Designing a minibinder against a GrpB family protein

A tryptophan stands out on the helical face of our target, a GrpB family protein from Bacillales. Its broad indole ring shares this face with leucines, other aromatic residues and an arginine.

The target sequence is MRTKGGDKLPDPILILPYTDEWAKEFHSIGCQLREALGNIALRIDHIGSTAVTGLAAKPVIDIQISVASFTPLAAFKAPLESLGFSYRVENPDKSKRYFREASGDKRVHIHVRQAGSWAEQLALLYRDFLRCHPDYCHRYEQVKYELAKKTNLIVNTIQNLKNRLYGKF

The starting minibinder, 87 residues long, is MSNRIRLIGFREISPGHFRLRFRLSEPPTEEQLKKLVKVSRQIQGIPPEDVEIKPEKLKKGVAVFDKKGIEAIISKDGKTVEIKKVE

Folding the sequences together gives this model.
């Protein structure tokens, strides 16, 4: 929400109905990632809310790339940068190496995690939990829509809901 | 090296209160337990915060409590963790 006259307002909540286009976007990006990374990427998984059929979500494609080791970093950093993703070295979560889309591009968050690590397993477990519990997803979706419609001011509420139910994996 | 995790039980015991049961291939480290509690808080709809684990003085079946109403019970073999929202 924005006003004129110097008051700063939070951005509006953007929750979109599920669209099959999210899966197509993941597949397109995933093909590019596989080509650039080859066998360095042991798995490339669509994670997060847009990976759950039928779940309304912010239109962010979260991708997990499973690697054997973070060392040498250049083994996956250089290919990812060649595709235009920027490494977010300042991210405090060291269980992953985090990359973001180029400015102006479709929002794509890349989470590089070590294969077999708990961080990798938990991201997949949470996705699979949501996929297997549509009644729970329906209730979560209704809360998102209601908050978006009624408040429009709640950047903190969006963050709290995201962290409470979805989290970053 | 990899401790494997499976969700083996999920039940809504009252509106908005869920009980989760996980089976692990090995007993969890403290850091693994913290992460499991964080995921469980997210599923329970509790705001994300740093998890503080304070083991009770029980030799086995260690109960982990945090300040935001999550109870975790660890089985005697250390490989089953049951987590629920209290109250």
């Amino acid at each position: 929400m924005r006003t004129k006259g110097g008051d700063k307002l939070p951005d509006p909540i953007l929750i979109l109905p599920y669209t099959d286009e999210w899966a197509k976007e993941f597949h397109s990006i995933g093909c590019q990632l596989r080509e650039a990374l080859g066998n360095i990427a042991l798995r490339i998984d669509h994670i997060g809310s847009t990976a759950v059929t039928g779940l309304a979500a912010k239109p962010v494609i979260d991708i997990q790339i499973s690697v054997a080791s973070f060392t040498p970093l250049a083994a996956f950093k250089a290919p990812l940068e060649s595709l235009g993703f920027s490494y977010r070295v300042e991210n405090p979560d060291k269980s992953k190496r985090y990359f973001r889309e180029a400015s102006g591009d479709k929002r794509v968050h890349i989470h590089v995690r070590q294969a077999g690590s708990w961080a990798e397993q938990l991201a997949l477990l949470y996705r699979d939990f949501l996929r297997c519990h549509p009644d729970y997803c329906h209730r979560y979706e209704q809360v998102k829509y209601e908050l978006a419609k009624k408040t429009n001011l709640i950047v903190n509420t969006i963050q709290n809901l995201k962290n409470r139910l979805y989290g970053k994996f | 090296m990899s401790n494997r995790i499976r969700l083996i039980g999920f039940r809504e015991i009252s509106p908005g209160h869920f009980r989760l049961r996980f089976r692990l291939s090995e007993p969890p480290t403290e850091e693994q337990l913290k992460k499991l509690v964080k995921v469980s808080r997210q599923i329970q709809g509790i705001p994300p915060e740093d998890v503080e684990i304070k083991p009770e003085k029980l030799k086995k079946g260690v109960a982990v409590f945090d300040k935001k109403g999550i109870e975790a019970i660890i089985s005697k073999d250390g490989k089953t963790v049951e987590i629920k929202k209290v109250e």

Every structure and every change in binding described here is computed, and none has been measured.

At the start, that tryptophan, W118, is surrounded by binder N3, I5, L24, Q32, K35 and L36. The binder's first two strands lay I5, L7 and F22 against target L125, while its first helix brings V39 to target L122 and I43 to target Y126 and F129. Binder E12 forms a salt bridge with target R139. Each mutant is made from the best binder so far, the incumbent, and compared with it.

1. After F22D, the binder is predicted to hold the target far more loosely than the incumbent does. F22, on the second strand, rests against target L125, whereas the mutant cannot be placed reliably on the target. The likely reason is that a short, charged aspartate neither fills the ring's space nor tolerates burial beside a leucine. F22 stays.

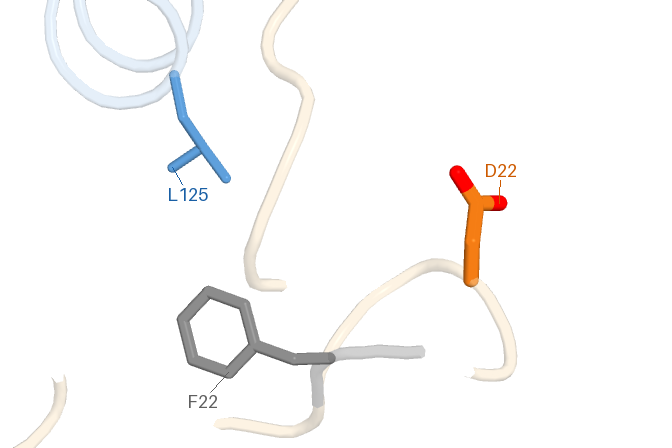
F22D beside target L125, with the mutant laid onto the earlier pose, the old side chain in gray, the new in orange and the target in blue. Only one of the repeated predictions is pictured each time, with dashes for its possible hydrogen bonds; a bond that most other predictions lack is treated as absent in the text.

2. I43Q/Q44L is expected to leave the binder binding far more tightly. Both positions lie in the first helix. Q43 keeps the contact with target Y126 but gives up F129 and a backbone hydrogen bond to Y136. L44 settles against target Y136, where Q44 had no lasting partner. Binder L20 and F22 also reach target Y126, and binder L36 moves from target W118 to L122. Leucine against an aromatic ring is a plausible gain, though this mutant alone cannot divide the credit. It becomes the incumbent.

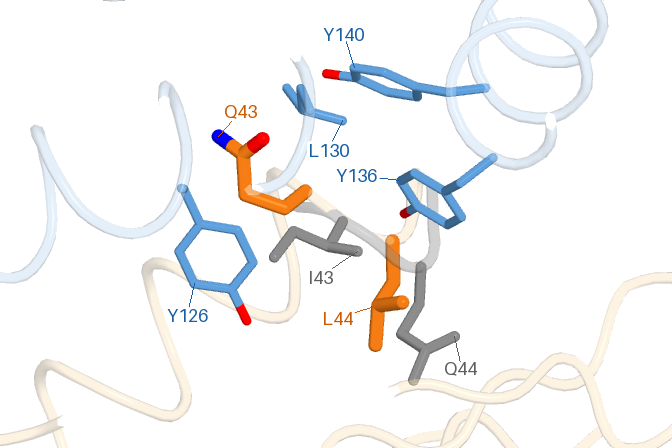
I43Q/Q44L with target Y126, L130, Y136 and Y140, the old binder laid onto the new pose.

3. Should S40T be adopted, the prediction is that the target will be held more tightly. S40, in the first helix, hydrogen-bonds to target Y126. Threonine keeps that bond and also presses against the tyrosine, presumably through its extra methyl group, although binder F22 no longer reaches it. T40 is carried forward.

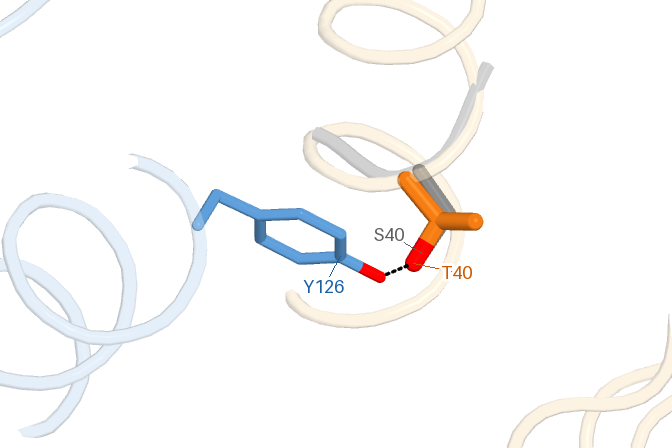
S40T beside target Y126.

4. If R4Q/F22R were made, modelled binding would be severely compromised. In the incumbent, loop residue R4 only grazes target Q121 and F22 lies against target L125. The mutant yields no trustworthy complex. Burying a charge at position 22 is the natural suspect, as with aspartate, but R4Q may contribute. Neither mutation is kept.

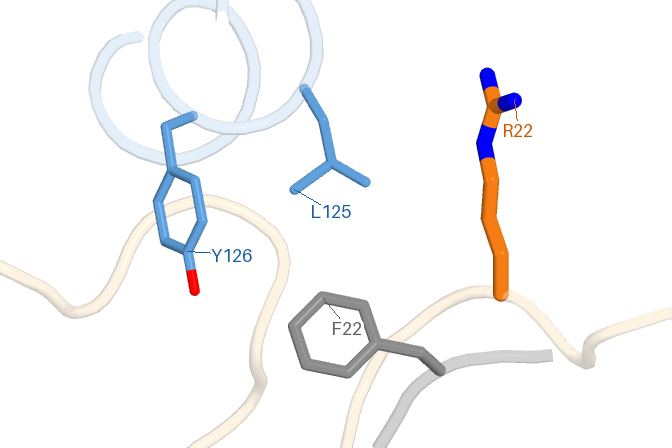
F22R with target L125 and Y126, the mutant laid onto the earlier pose.

5. After E12D, the binder is computed to hold the target about as tightly as the incumbent does. E12, on the first strand, leans on target Y136 and R139 and pairs with the arginine's charge. The shorter aspartate loses the packing but keeps the salt bridge, suggesting that the extra length matters little. The incumbent stands.

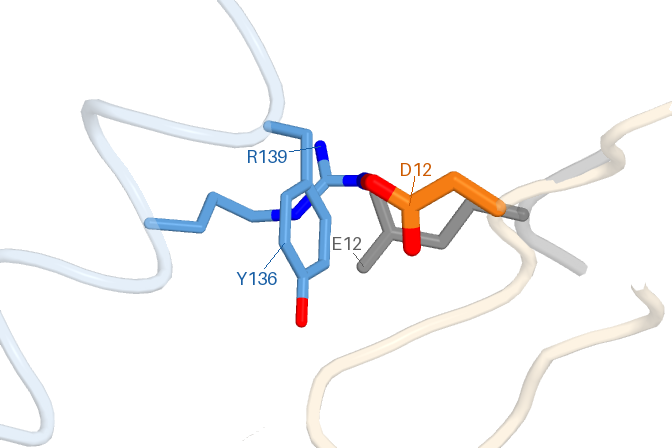
E12D with target Y136 and R139.

6. Q32E is predicted to leave the binder binding far less tightly. Q32, in the first helix, lies against target W118 and makes a backbone hydrogen bond to it. With glutamate, no dependable arrangement emerges. The side chains are nearly the same shape, so the trouble probably lies in trading a neutral amide for a charge beside the indole. Q32 is retained.

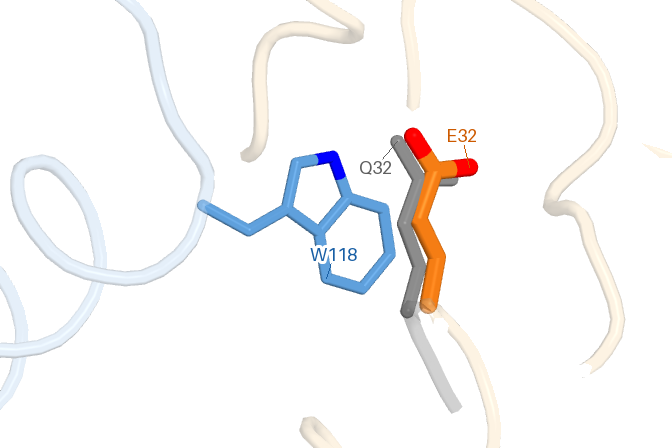
Q32E beside target W118.

7. Should F22W/G45L be adopted, the target is expected to be held much more weakly. In the incumbent, F22 meets target L125, and loop residue G45 just brushes target Y140 and L147. The mutant's placement is too uncertain to interpret. Tryptophan may be too bulky, or the loop may need glycine's flexibility, and this pair cannot distinguish the two. Both mutations are dropped.

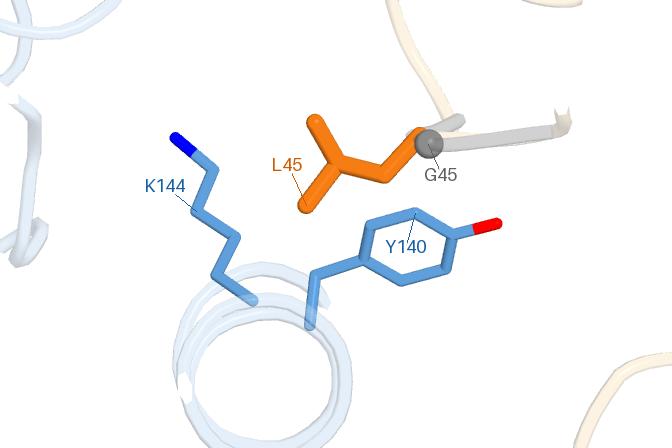
G45L with target Y140 and K144, the mutant laid onto the earlier pose.

8. After Q32K, the modelled binder holds the target far more loosely than the incumbent does. Lysine still touches target W118, but the backbone hydrogen bond disappears. Binder K35 also leaves that ring, and binder S2 loses its hydrogen bond to the backbone of target G116. Since either charge fares badly, the position appears to prefer a neutral amide. The incumbent is unchanged.

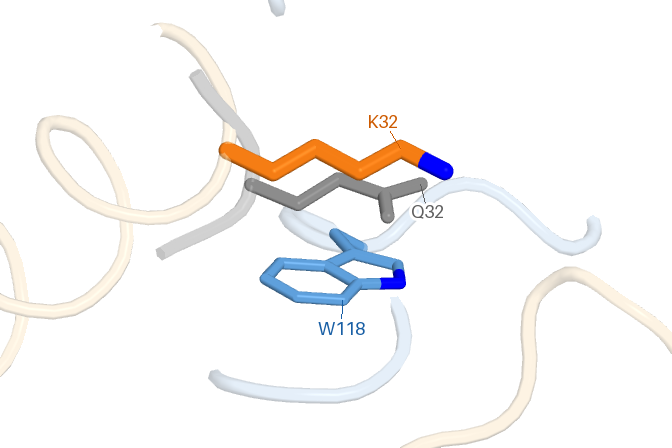
Q32K beside target W118.

9. If I5F were made, predicted binding would suffer greatly. I5, on the first strand, nestles among target W118, Q121, L122 and L125, with a backbone hydrogen bond to Q121. The mutant finds no convincing fit. Phenylalanine is hydrophobic too, so the likely problem is a ring too large for this snug space. I5 stays.

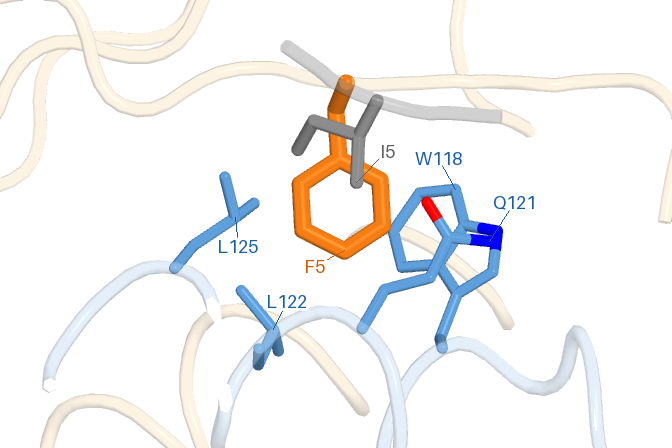
I5F among target W118, Q121, L122 and L125.

10. Q43I is computed to leave the binder binding more tightly. Where glutamine meets only target Y126, the restored isoleucine also recovers F129 and the backbone hydrogen bond to Y136, and it seems better suited to these aromatic neighbours. The binder shifts, bringing its F18 against target Y136 and R139 and its Q42 against target Y126. Binder S2 loses its bond to target G116, and binder E12 and L20 stop packing against target R139 and Y126, respectively. This mutant becomes the incumbent, and it points to Q44L as the source of the gain in mutant 2.

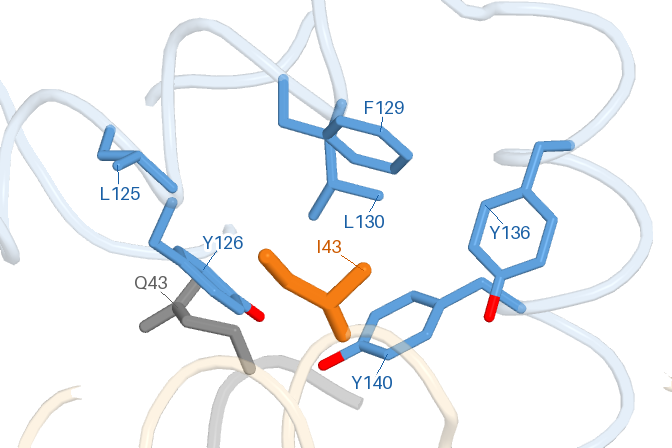
Q43I with target L125, Y126, F129, L130, Y136 and Y140.

11. Should I5V be adopted, the target is predicted to be held about equally tightly. Valine, a carbon smaller, no longer reaches target L122 but keeps W118, Q121, L125 and the backbone hydrogen bond. This position apparently accepts a little trimming far more readily than an aromatic ring. With nothing gained, I5 remains.

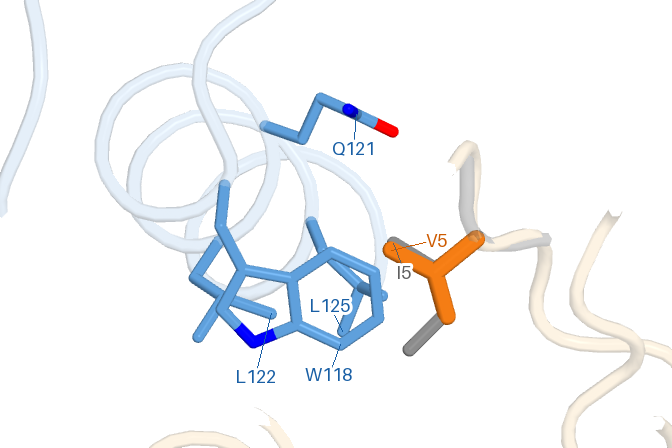
I5V among target W118, Q121, L122 and L125.

12. If K35M were made, binding would be expected to weaken. K35, in the first helix, lies along target W118, and methionine extends that contact to A119 and L122. Binder S2 regains its bond to target G116, while binder Q42 loses a backbone hydrogen bond to target Y140. The contacts do not clearly explain the result, so broader packing is no guarantee of improvement. K35 is kept.

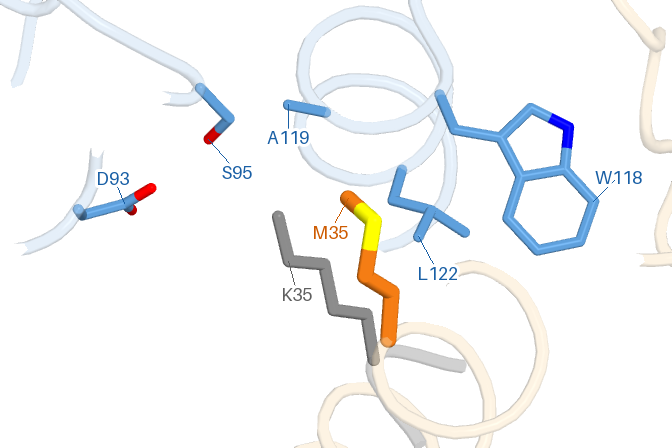
K35M with target D93, S95, W118, A119 and L122.

13. After Q32E, now made with I43 restored, the binder is predicted to hold the target far more loosely than the incumbent does. This time the contacts can be read: glutamate touches target W118 but, like lysine, lacks the backbone hydrogen bond. Binder N3 loses its bond to target Q121, and binder I5 and F10 part from target L125 and H133, respectively. New contacts from binder E12, L36 and Q42 apparently do not compensate. Q32 again stays.

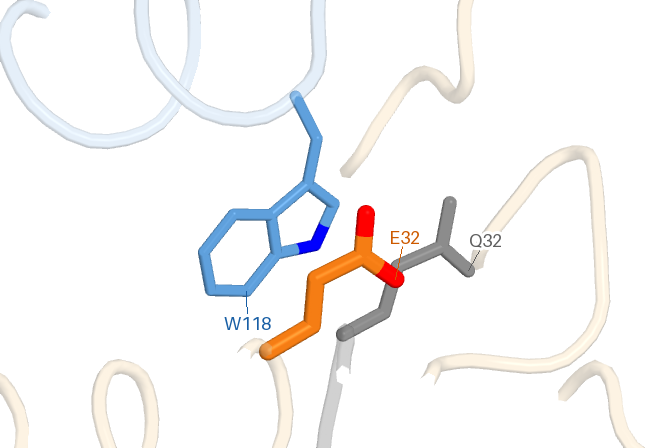
Q32E next to target W118.

14. G45L leaves modelled binding about as tight as before. Glycine in this loop scarcely reaches target Y136, Y140 and V143, whereas leucine rests on Y140, V143 and K144. The added packing brings no evident benefit, and G45 is retained. This tolerance makes F22W the likelier cause of the loss in mutant 7, although the incumbent has since changed.

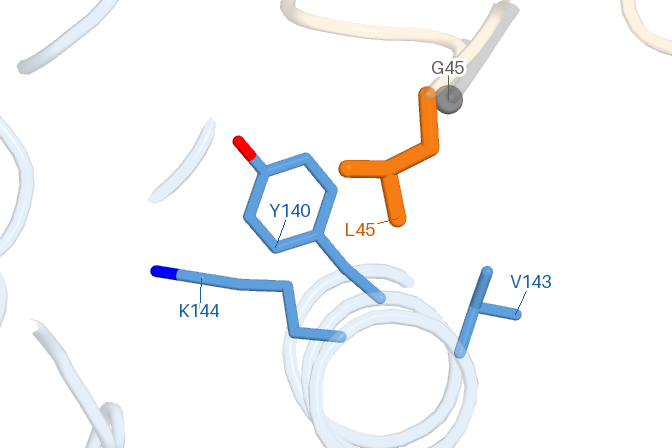
G45L with target Y140, V143 and K144.

15. Should V39A/G45L be adopted, the prediction is that the target will be held far more weakly. A39, in the first helix, still touches target L122 as valine does, and L45 now lies against target R139 and Y140. The binder shifts: its F18 leaves target Y136 and R139, and its Q32 loses the hydrogen bond to target W118, though its S2, N3 and L36 gain contacts. Because G45L alone is neutral on this incumbent, V39A is implicated, alone or in combination, perhaps because alanine is too small to seat the helix. Neither mutation is kept.

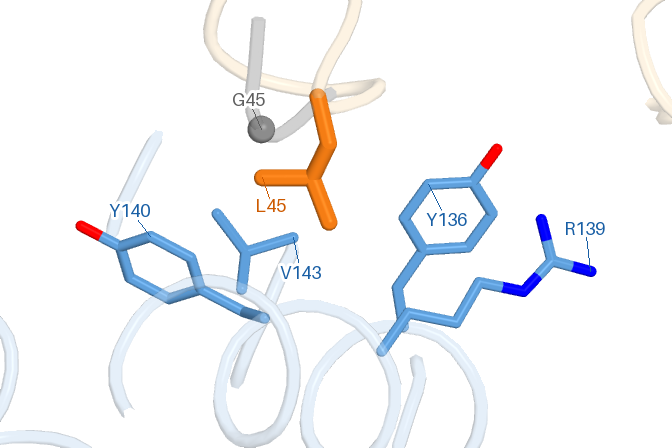
G45L with target Y136, R139, Y140 and V143.

The best design overall is mutant 10, which differs from the start by S40T/Q44L. It is predicted to bind far better than the starting design, and its interface is modelled with confidence.

Its sequence is MSNRIRLIGFREISPGHFRLRFRLSEPPTEEQLKKLVKVTRQILGIPPEDVEIKPEKLKKGVAVFDKKGIEAIISKDGKTVEIKKVE

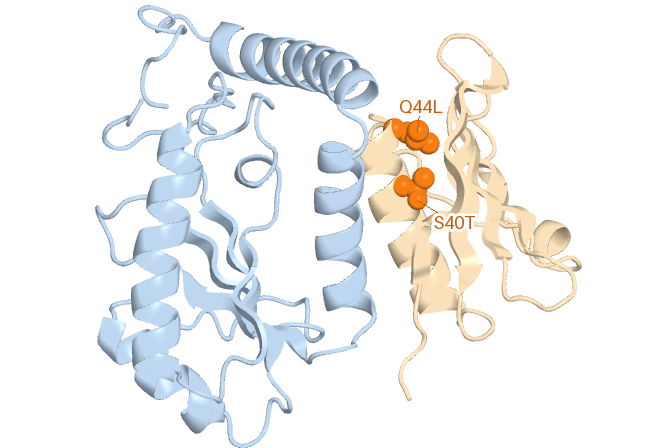
The final complex, with the target in pale blue, the binder in pale orange and the S40T/Q44L side chains as orange spheres.

What does this target want from a binder? Around target W118, L122 and L125, the predictions favor a closely fitted cover: isoleucine or valine at binder position 5, phenylalanine at 22, neutral glutamine at 32, lysine over methionine at 35, and probably valine at 39. Against target Y126, F129 and Y136, they favor threonine at binder position 40 and aliphatic side chains at 43 and 44, namely isoleucine and leucine. Either acidic residue at binder position 12 can pair with target R139, and leucine at 45 offers no advantage over glycine. The predictions argue against a charge at binder position 22 or 32 and an aromatic ring at 5 and, less certainly, against enlarging 22 or shrinking 39.